Client: A tryptophan, clustered with other aromatic side chains around a binder proline, is the landmark of this site. The target is a CULT domain-containing protein from Oceanidesulfovibrio, possibly just one domain of it.

Target sequence: MTFDDQPCAHLRQLLEDADTPTAPPLDDVDYEDETETSDSGGNILRCRSCGHAITKASFRTQKGGRHCHVFCNPSGIVFEIGIFSAAPGAALTGQPSSEFTWFPEHSWRIAVCGSCLVHLGWIWSGPAGMFYGLVLNMLVEDS

Starting minibinder: MIYRVRLTLKDGSEIVVDIDADKNPESAVAYLDADYRSKADGKRRSLNVILNPKRRVASAFLQSGPATRPLTQEEIDSLKVEIEELQ

Co-folded model of the target and the binder:
Amino acid sequence: MTFDDQPCAHLRQLLEDADTPTAPPLDDVDYEDETETSDSGGNILRCRSCGHAITKASFRTQKGGRHCHVFCNPSGIVFEIGIFSAAPGAALTGQPSSEFTWFPEHSWRIAVCGSCLVHLGWIWSGPAGMFYGLVLNMLVEDS
Amino acid sequence: MIYRVRLTLKDGSEIVVDIDADKNPESAVAYLDADYRSKADGKRRSLNVILNPKRRVASAFLQSGPATRPLTQEEIDSLKVEIEELQ
């Protein structure tokens, strides 16, 4: 199932119906001001399990015209992933694999938190380069 | 540096993997990515286990391609882990 440019917003509404909004208010952000933390790269996104800095809002990007992608495993676990150009706080583990890849022509490696080693997502490598797909509910964005 | 890691699961299934420490994250001693046939049900499964520098299980999950299912704490507590340095 493919999703358009706003699948994460729609899916997030379904997933967040029983919870307080976790995103900081972005209502005052100018088009360069989403880098509004003490770092010009935007808010830091941290490992939900241990608080380790994983990536930044400025590293958000798209694959196939979308930054949010949803995949299910056969056990019914839903992965809502965001696409990032970099994840300096993540560590890669295992060998590259193309088995059952979610992105045609891309191999994947498991990405874990660089500190507590919990699974956070994947690096995907293909003809045009690499990107990270990080499980969004495993990250907490600083305000 | 090459390590031999032997995992013994609760059902008696045994996995032996040789791993290259240079391919592990700095915060991990070992990463195991192994297929095995479960003694409990005969099914083939893929297991990932990551050991921290204290040689304890920091992360463990079953997987099918990129899709993962984390092991429960009971499953992790049942893993027997033996490590031998080969080089």
């Amino acid at each position: 199932m493919t999703f358009d440019d706003q699948p994460c917003a729609h899916l997030r509404q379904l997933l967040e119906d029983a919870d307080t909004p976790t995103a900081p208010p972005l209502d005052d952000v100018d088009y360069e001001d989403e880098t509004e933390t003490s770092d010009s790269g935007g808010n830091i996104l941290r490992c939900r399990s241990c608080g380790h800095a994983i990536t930044k809002a400025s590293f958000r990007t798209q694959k196939g015209g979308r930054h949010c992608h949803v995949f299910c495993n056969p056990s019914g676990i839903v992965f809502e992933i965001g696409i990032f150009s970099a994840a300096p706080g993540a560590a890669l583990t295992g060998q590259p694999s193309s088995e059952f890849t979610w992105f045609p022509e891309h191999s994947w490696r498991i990405a874990v938190c660089g500190s507590c080693l919990v699974h956070l997502g994947w690096i995907w490598s293909g003809p045009a380069g690499m990107f990270y797909g990080l499980v969004l509910n495993m990250l907490v964005e600083d305000s | 540096m090459i390590y031999r890691v032997r995992l013994t699961l609760k059902d008696g299934s045994e996995i032996v993997v040789d791993i290259d420490a240079d391919k592990n994250p700095e915060s991990a001693v070992a990463y195991l990515d192994a297929d095995y046939r479960s003694k409990a049900d005969g099914k083939r499964r893929s297991l990932n286990v990551i050991l921290n520098p204290k040689r304890r299980v920091a992360s463990a999950f079953l997987q099918s391609g990129p899709a993962t299912r984390p092991l429960t704490q009971e499953e992790i507590d049942s893993l027997k882990v033996e490590i031998e340095e080969l080089q």

How do they meet?

Consultant: All structures and outcomes here come from computation, and none from a binding experiment. That tryptophan is the target's Trp122, which hydrogen-bonds to the backbone of binder Pro66 and surrounds it together with Phe100, Trp102, Trp108 and Trp124. Nearby binder strands cover target Ile110, Leu117 and His119.

Client: What does Ser59Gly+Arg69Asn do?

Consultant: It gives a predicted loss. Both are strand residues: binder Ser59 lies against target Leu117 and hydrogen-bonds to its backbone, while Arg69 rests on target Ile77. Glycine has no hydroxyl and asparagine has less reach, so either could matter. The variant's pose is too uncertain to show new contacts.

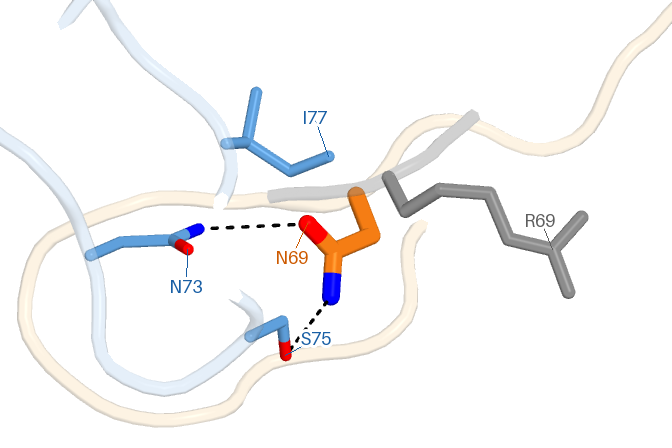
Arg69Asn near target Asn73, Ser75 and Ile77, with the old side chain gray, the new one orange and the target's residues blue. Dashes in these pictures mark polar contacts in a single prediction; only those that persist from model to model count as bonds in the text.

Client: And Ala67Gly+Arg69Ser?

Consultant: Predicted affinity is lower, with no reliable pose. Binder Ala67, on the strand after the proline, touches target Asn73, and glycine removes its methyl group. Serine, like asparagine, lacks the long carbon stem that arginine can lay against Ile77. That would fit both losses, but neither variant isolates position 69.

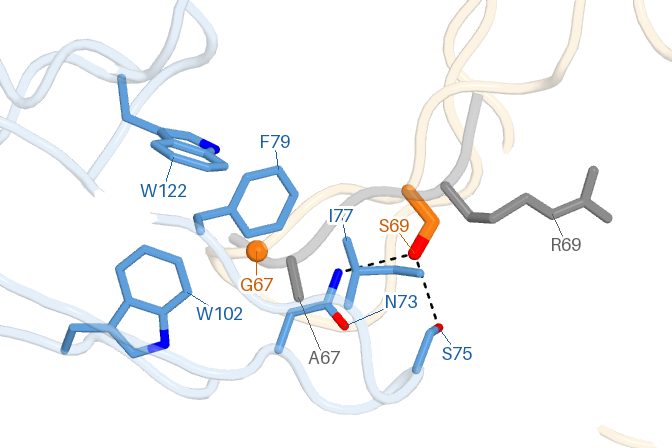
Ala67Gly+Arg69Ser beside target Asn73, Ile77 and Phe79.

Client: How does Tyr31Asp fare?

Consultant: It is predicted to destabilize the complex. The binder's Tyr31 extends from a strand over target Thr93 and Gly94. Aspartate trades that ring for a short, charged group, perhaps costly to shield from water there, though its placement is unresolved.

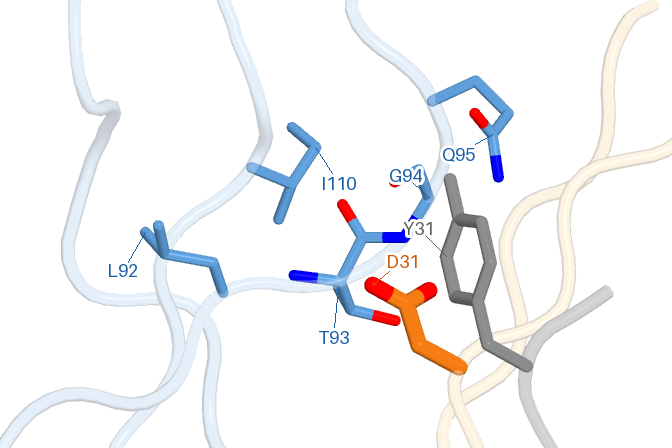
Tyr31Asp near target Thr93 and Gly94, with the variant laid onto the earlier design's pose.

Client: What about Ala67Ile?

Consultant: That is a predicted loss. A branched isoleucine may crowd the spot where alanine meets target Asn73, although no dependable pose confirms a clash. The starting design remains the incumbent.

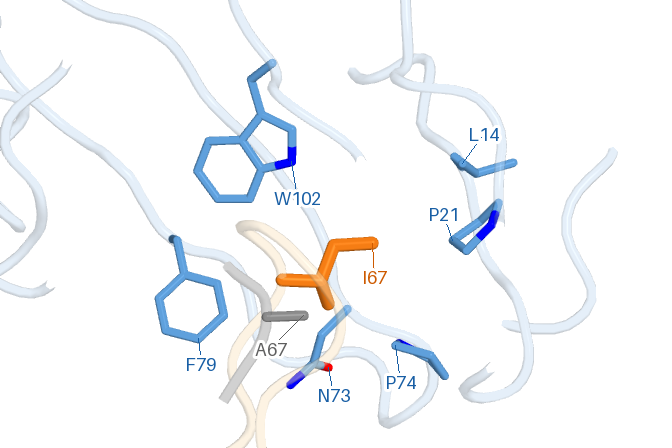
Ala67Ile near target Asn73, Pro74 and Phe79.

Client: What happens with Tyr31Glu+Pro66Phe?

Consultant: Predicted affinity drops, and the binder's position becomes uncertain. Glutamate again brings negative charge toward target Thr93. In the binder's loop, phenylalanine replaces a compact ring that nestles among the target's aromatics, and it may be too large for that pocket. Either edit could be responsible.

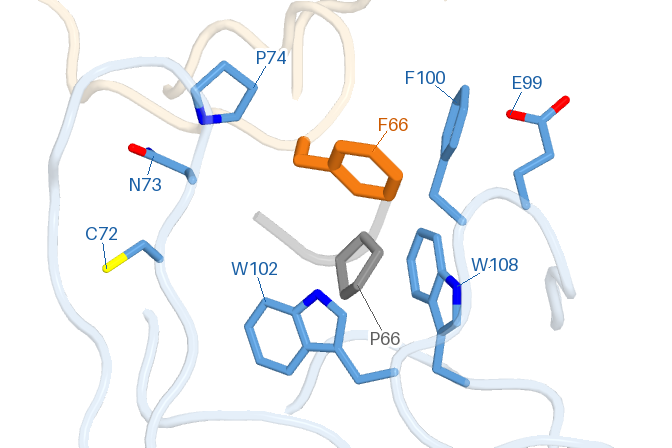
Pro66Phe among target Phe100, Trp102 and Trp108, with the variant superimposed on the earlier pose.

Client: And Pro25Ala+Pro66Ala?

Consultant: The pair is predicted to destabilize the complex, and no trustworthy pose emerges. Binder Pro25, in another loop, only grazes target Leu92, so I suspect Pro66 more. Alanine offers the aromatic pocket less surface and, like phenylalanine, gives up proline's restraint on the backbone. Neither replacement comes alone, however.

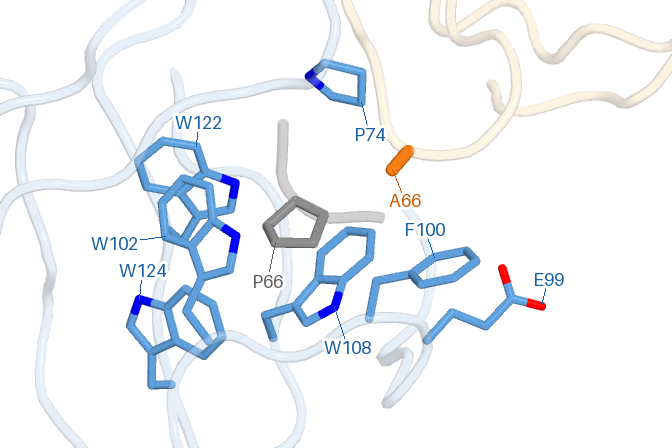
Pro66Ala among target Phe100, Trp102, Trp108, Trp122 and Trp124, with the variant laid onto the earlier pose.

Client: What comes of Asn24Gln+Val29Phe?

Consultant: A predicted gain, and this variant becomes the incumbent. Neither binder position, 24 in a loop or 29 in a strand, touches the target consistently before or after. One edit lengthens an amide and the other adds an aromatic ring, but the contacts do not explain the result.

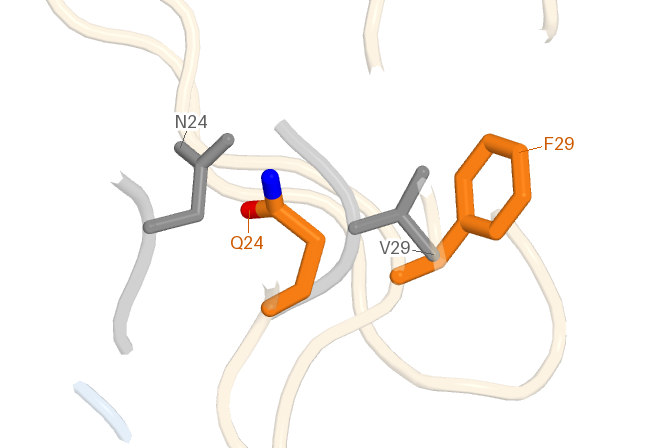
Asn24Gln+Val29Phe, with no target residue close enough to be drawn.

Client: How about Arg44Tyr+Gln63Glu?

Consultant: Predicted affinity is far lower, and the pose is unresolved. Both sit on binder strands, Arg44 without lasting target contact and Gln63 just brushing target Trp108 and Ile110. A carboxylate may be unwelcome beside those nonpolar side chains, but replacing the arginine could also disturb the binder itself.

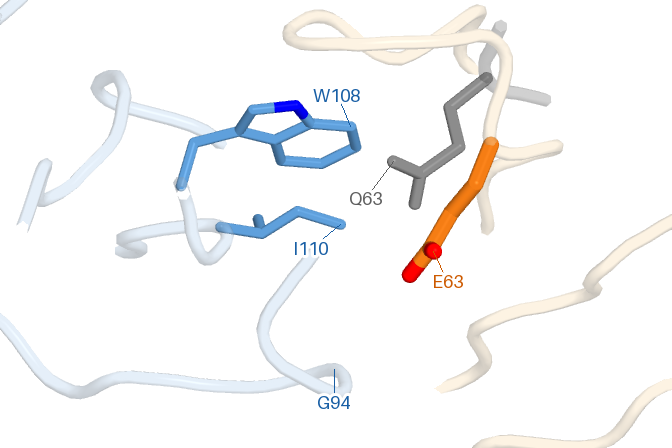
Gln63Glu near target Trp108 and Ile110.

Client: What does Tyr31Asp+Thr68Ser give?

Consultant: A large predicted loss, without a reliable pose. In the incumbent, Tyr31 leans on target Thr93, while Thr68, on a binder strand, both hydrogen-bonds to target His119 and presses against it. The aspartate was unfavorable earlier, so this pair cannot tell us what the serine costs.

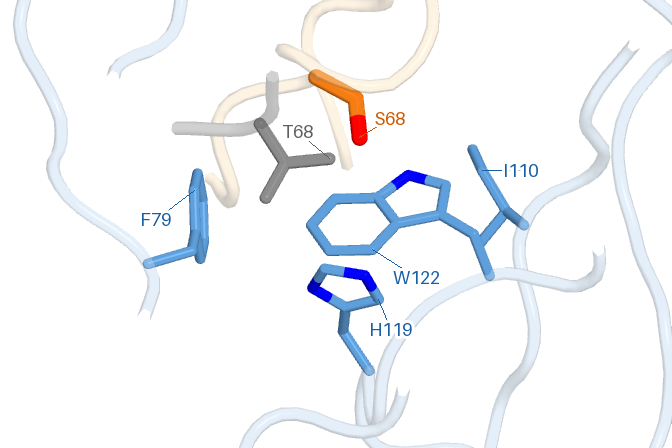
Thr68Ser near target Phe79, Ile110, His119 and Trp122.

Client: And Thr68Ser alone?

Consultant: By itself it is predicted to destabilize the complex greatly. Serine keeps the hydroxyl but lacks threonine's methyl group. I infer that the methyl helps fill the space by target His119, orient the hydrogen bond or steady the strand. The uncertain pose cannot distinguish these.

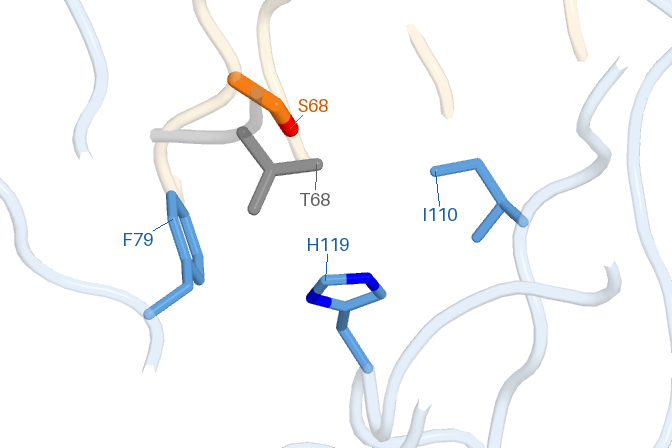
Thr68Ser near target Phe79, Ile110 and His119, with the variant superimposed on the earlier pose.

Client: What about Asp33Glu+Asn48Leu?

Consultant: Predicted affinity falls sharply. These are binder strand residues, Asp33 lying against target Gly94 and Asn48 skimming Thr93. Glutamate keeps the charge but lengthens the side chain, while leucine removes a polar amide. Their new contacts cannot be placed with confidence.

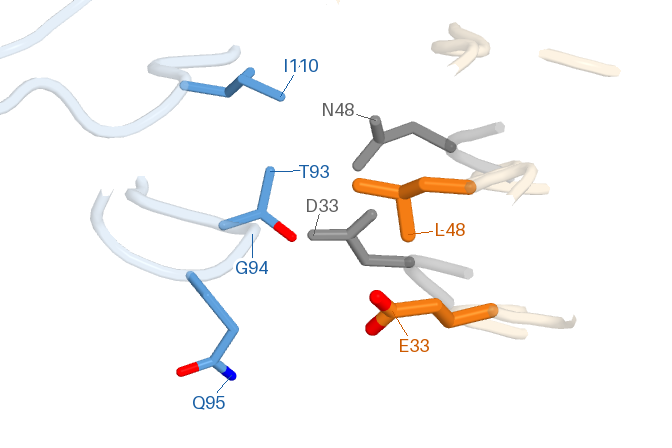
Asp33Glu+Asn48Leu beside target Thr93, Gly94 and Gln95.

Client: How does Ile50Val+Gln73Arg do?

Consultant: The predicted loss is large, and the pose doubtful. Binder Ile50 reaches from a strand to target Val112 and Leu117, whereas binder Gln73 sits in a helix with no persistent target contact. Shrinking the hydrophobic residue is the likelier cause, but the pair does not establish it.

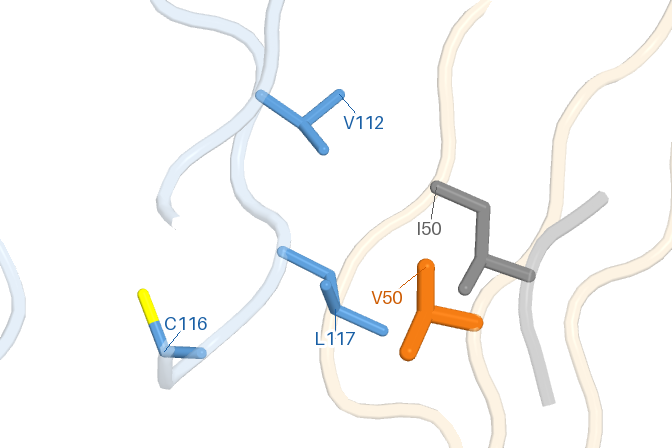
Ile50Val near target Val112, Cys116 and Leu117.

Client: What does Asn48Leu do on its own?

Consultant: Predicted affinity is much lower, so this edit needs no help from Asp33Glu to do harm. The asparagine's faint contact with target Thr93 hardly explains that, and the variant has no dependable pose. The amide may suit a partly exposed spot or support the binder's own structure.

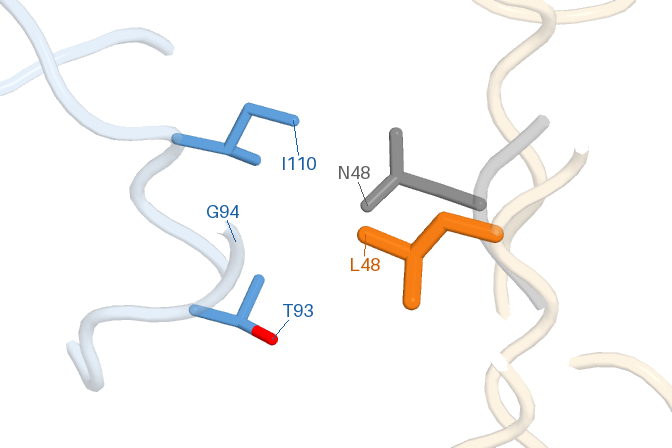
Asn48Leu near target Thr93, Gly94 and Ile110.

Client: And Ile50Val by itself?

Consultant: It is predicted to destabilize the complex severely. Valine is only one carbon smaller, but it may fall short of the hydrophobic patch around target Leu117. That is an inference from the old contacts, since the new ones are unresolved.

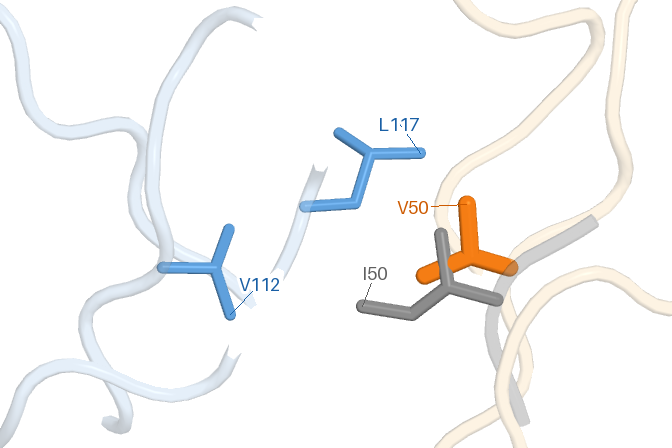
Ile50Val beside target Val112 and Leu117.

Client: What happens with Lys54Glu?

Consultant: Predicted affinity is higher, and the edit joins Asn24Gln+Val29Phe in the incumbent. It reverses a charge on a binder loop, where neither side chain keeps contact with the target. The effect may be indirect, as the contacts offer no explanation.

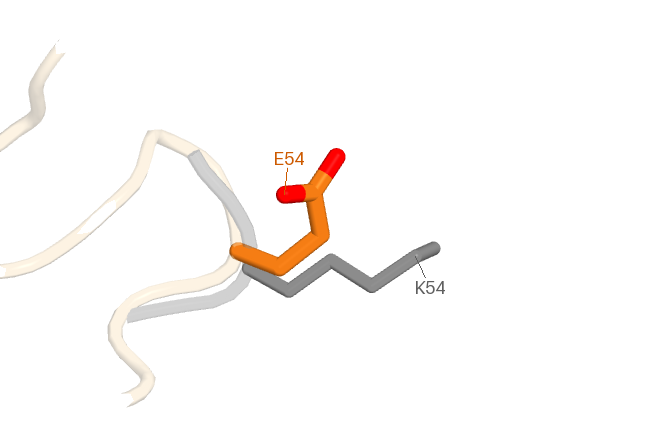
Lys54Glu, with no target residue near enough to be shown.

Client: What about Ala28Tyr+Tyr31Ser?

Consultant: This brings a large predicted gain, and both edits are carried forward. Binder Ala28, in a loop, only grazed target Leu117. Tyr28 now lies against Leu117 and Thr93 and hydrogen-bonds to the backbone of target Leu92. Ser31 replaces the old ring's contact with a hydrogen bond to Thr93, while binder Ile50 loses touch with Val112.

A tyrosine suits this mix of nonpolar surface and exposed backbone, and the small serine may leave it room. Position 31 evidently can do without a ring in this setting, so the earlier acids may have suffered from their charge. Neither edit can be credited separately.

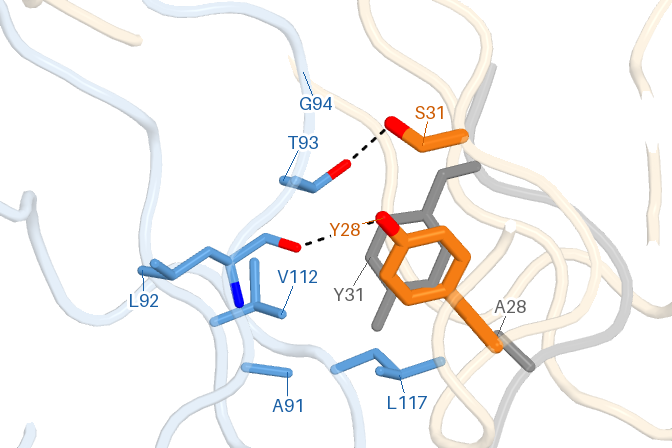
Ala28Tyr+Tyr31Ser near target Leu92, Thr93 and Leu117.

Client: And Ser64Gly+Thr68Ser?

Consultant: Predicted affinity is far below the incumbent's, with no reliable pose. Binder Ser64, on a strand, touches target Phe3, and glycine removes that side chain. Thr68Ser again removes a methyl from the residue facing His119. It was already costly alone, so the glycine's share is unknown.

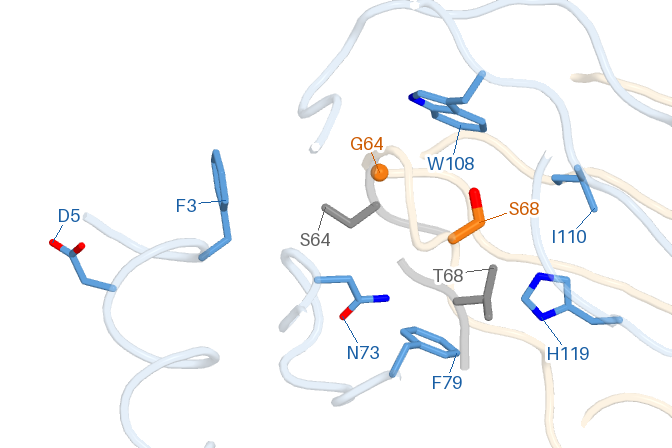
Ser64Gly+Thr68Ser near target Phe3, Ile110 and His119.

Client: Which design comes out best overall?

Consultant: The one carrying Asn24Gln+Ala28Tyr+Val29Phe+Tyr31Ser+Lys54Glu. Its predicted affinity is far higher than the starting design's, and its interface is modelled with confidence.

Final sequence: MIYRVRLTLKDGSEIVVDIDADKQPESYFASLDADYRSKADGKRRSLNVILNPERRVASAFLQSGPATRPLTQEEIDSLKVEIEELQ

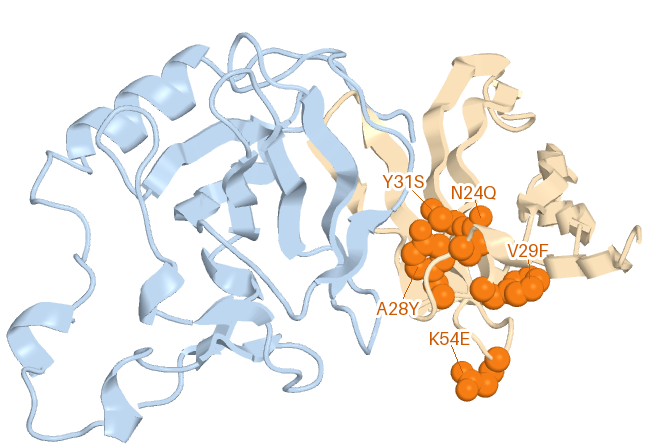
The whole final complex, with the target pale blue, the binder pale orange and the side chains that differ from the start as orange spheres.

Client: So what does this target want from a binder?

Consultant: The predictions favor keeping the binder's Pro66 in the aromatic pocket, with its backbone hydrogen-bonded to target Trp122. Beside it they favor a small Ala67 against Asn73 and Phe79, a threonine at 68 for His119, and, less certainly, the long Arg69 over Ile77. Binder Phe61 covers Ile110 and His119, though no variant probes it, and Ser64 meets Phe3.

Around target Leu117, the favored arrangement is a full-sized Ile50, a small Ala58 and Ser59 bonded to the backbone. Toward Leu92 and Thr93, it is the binder's Tyr28 paired with a small, neutral Ser31, both forming hydrogen bonds. Gln24, Phe29 and Glu54 accompany predicted gains for reasons the contacts do not reveal.

The predictions disfavor aspartate and probably glutamate at 31, isoleucine at 67 and leucine at 48. They also warn against edits that look conservative, since trimming a single carbon from Ile50 or Thr68 brings a large predicted loss.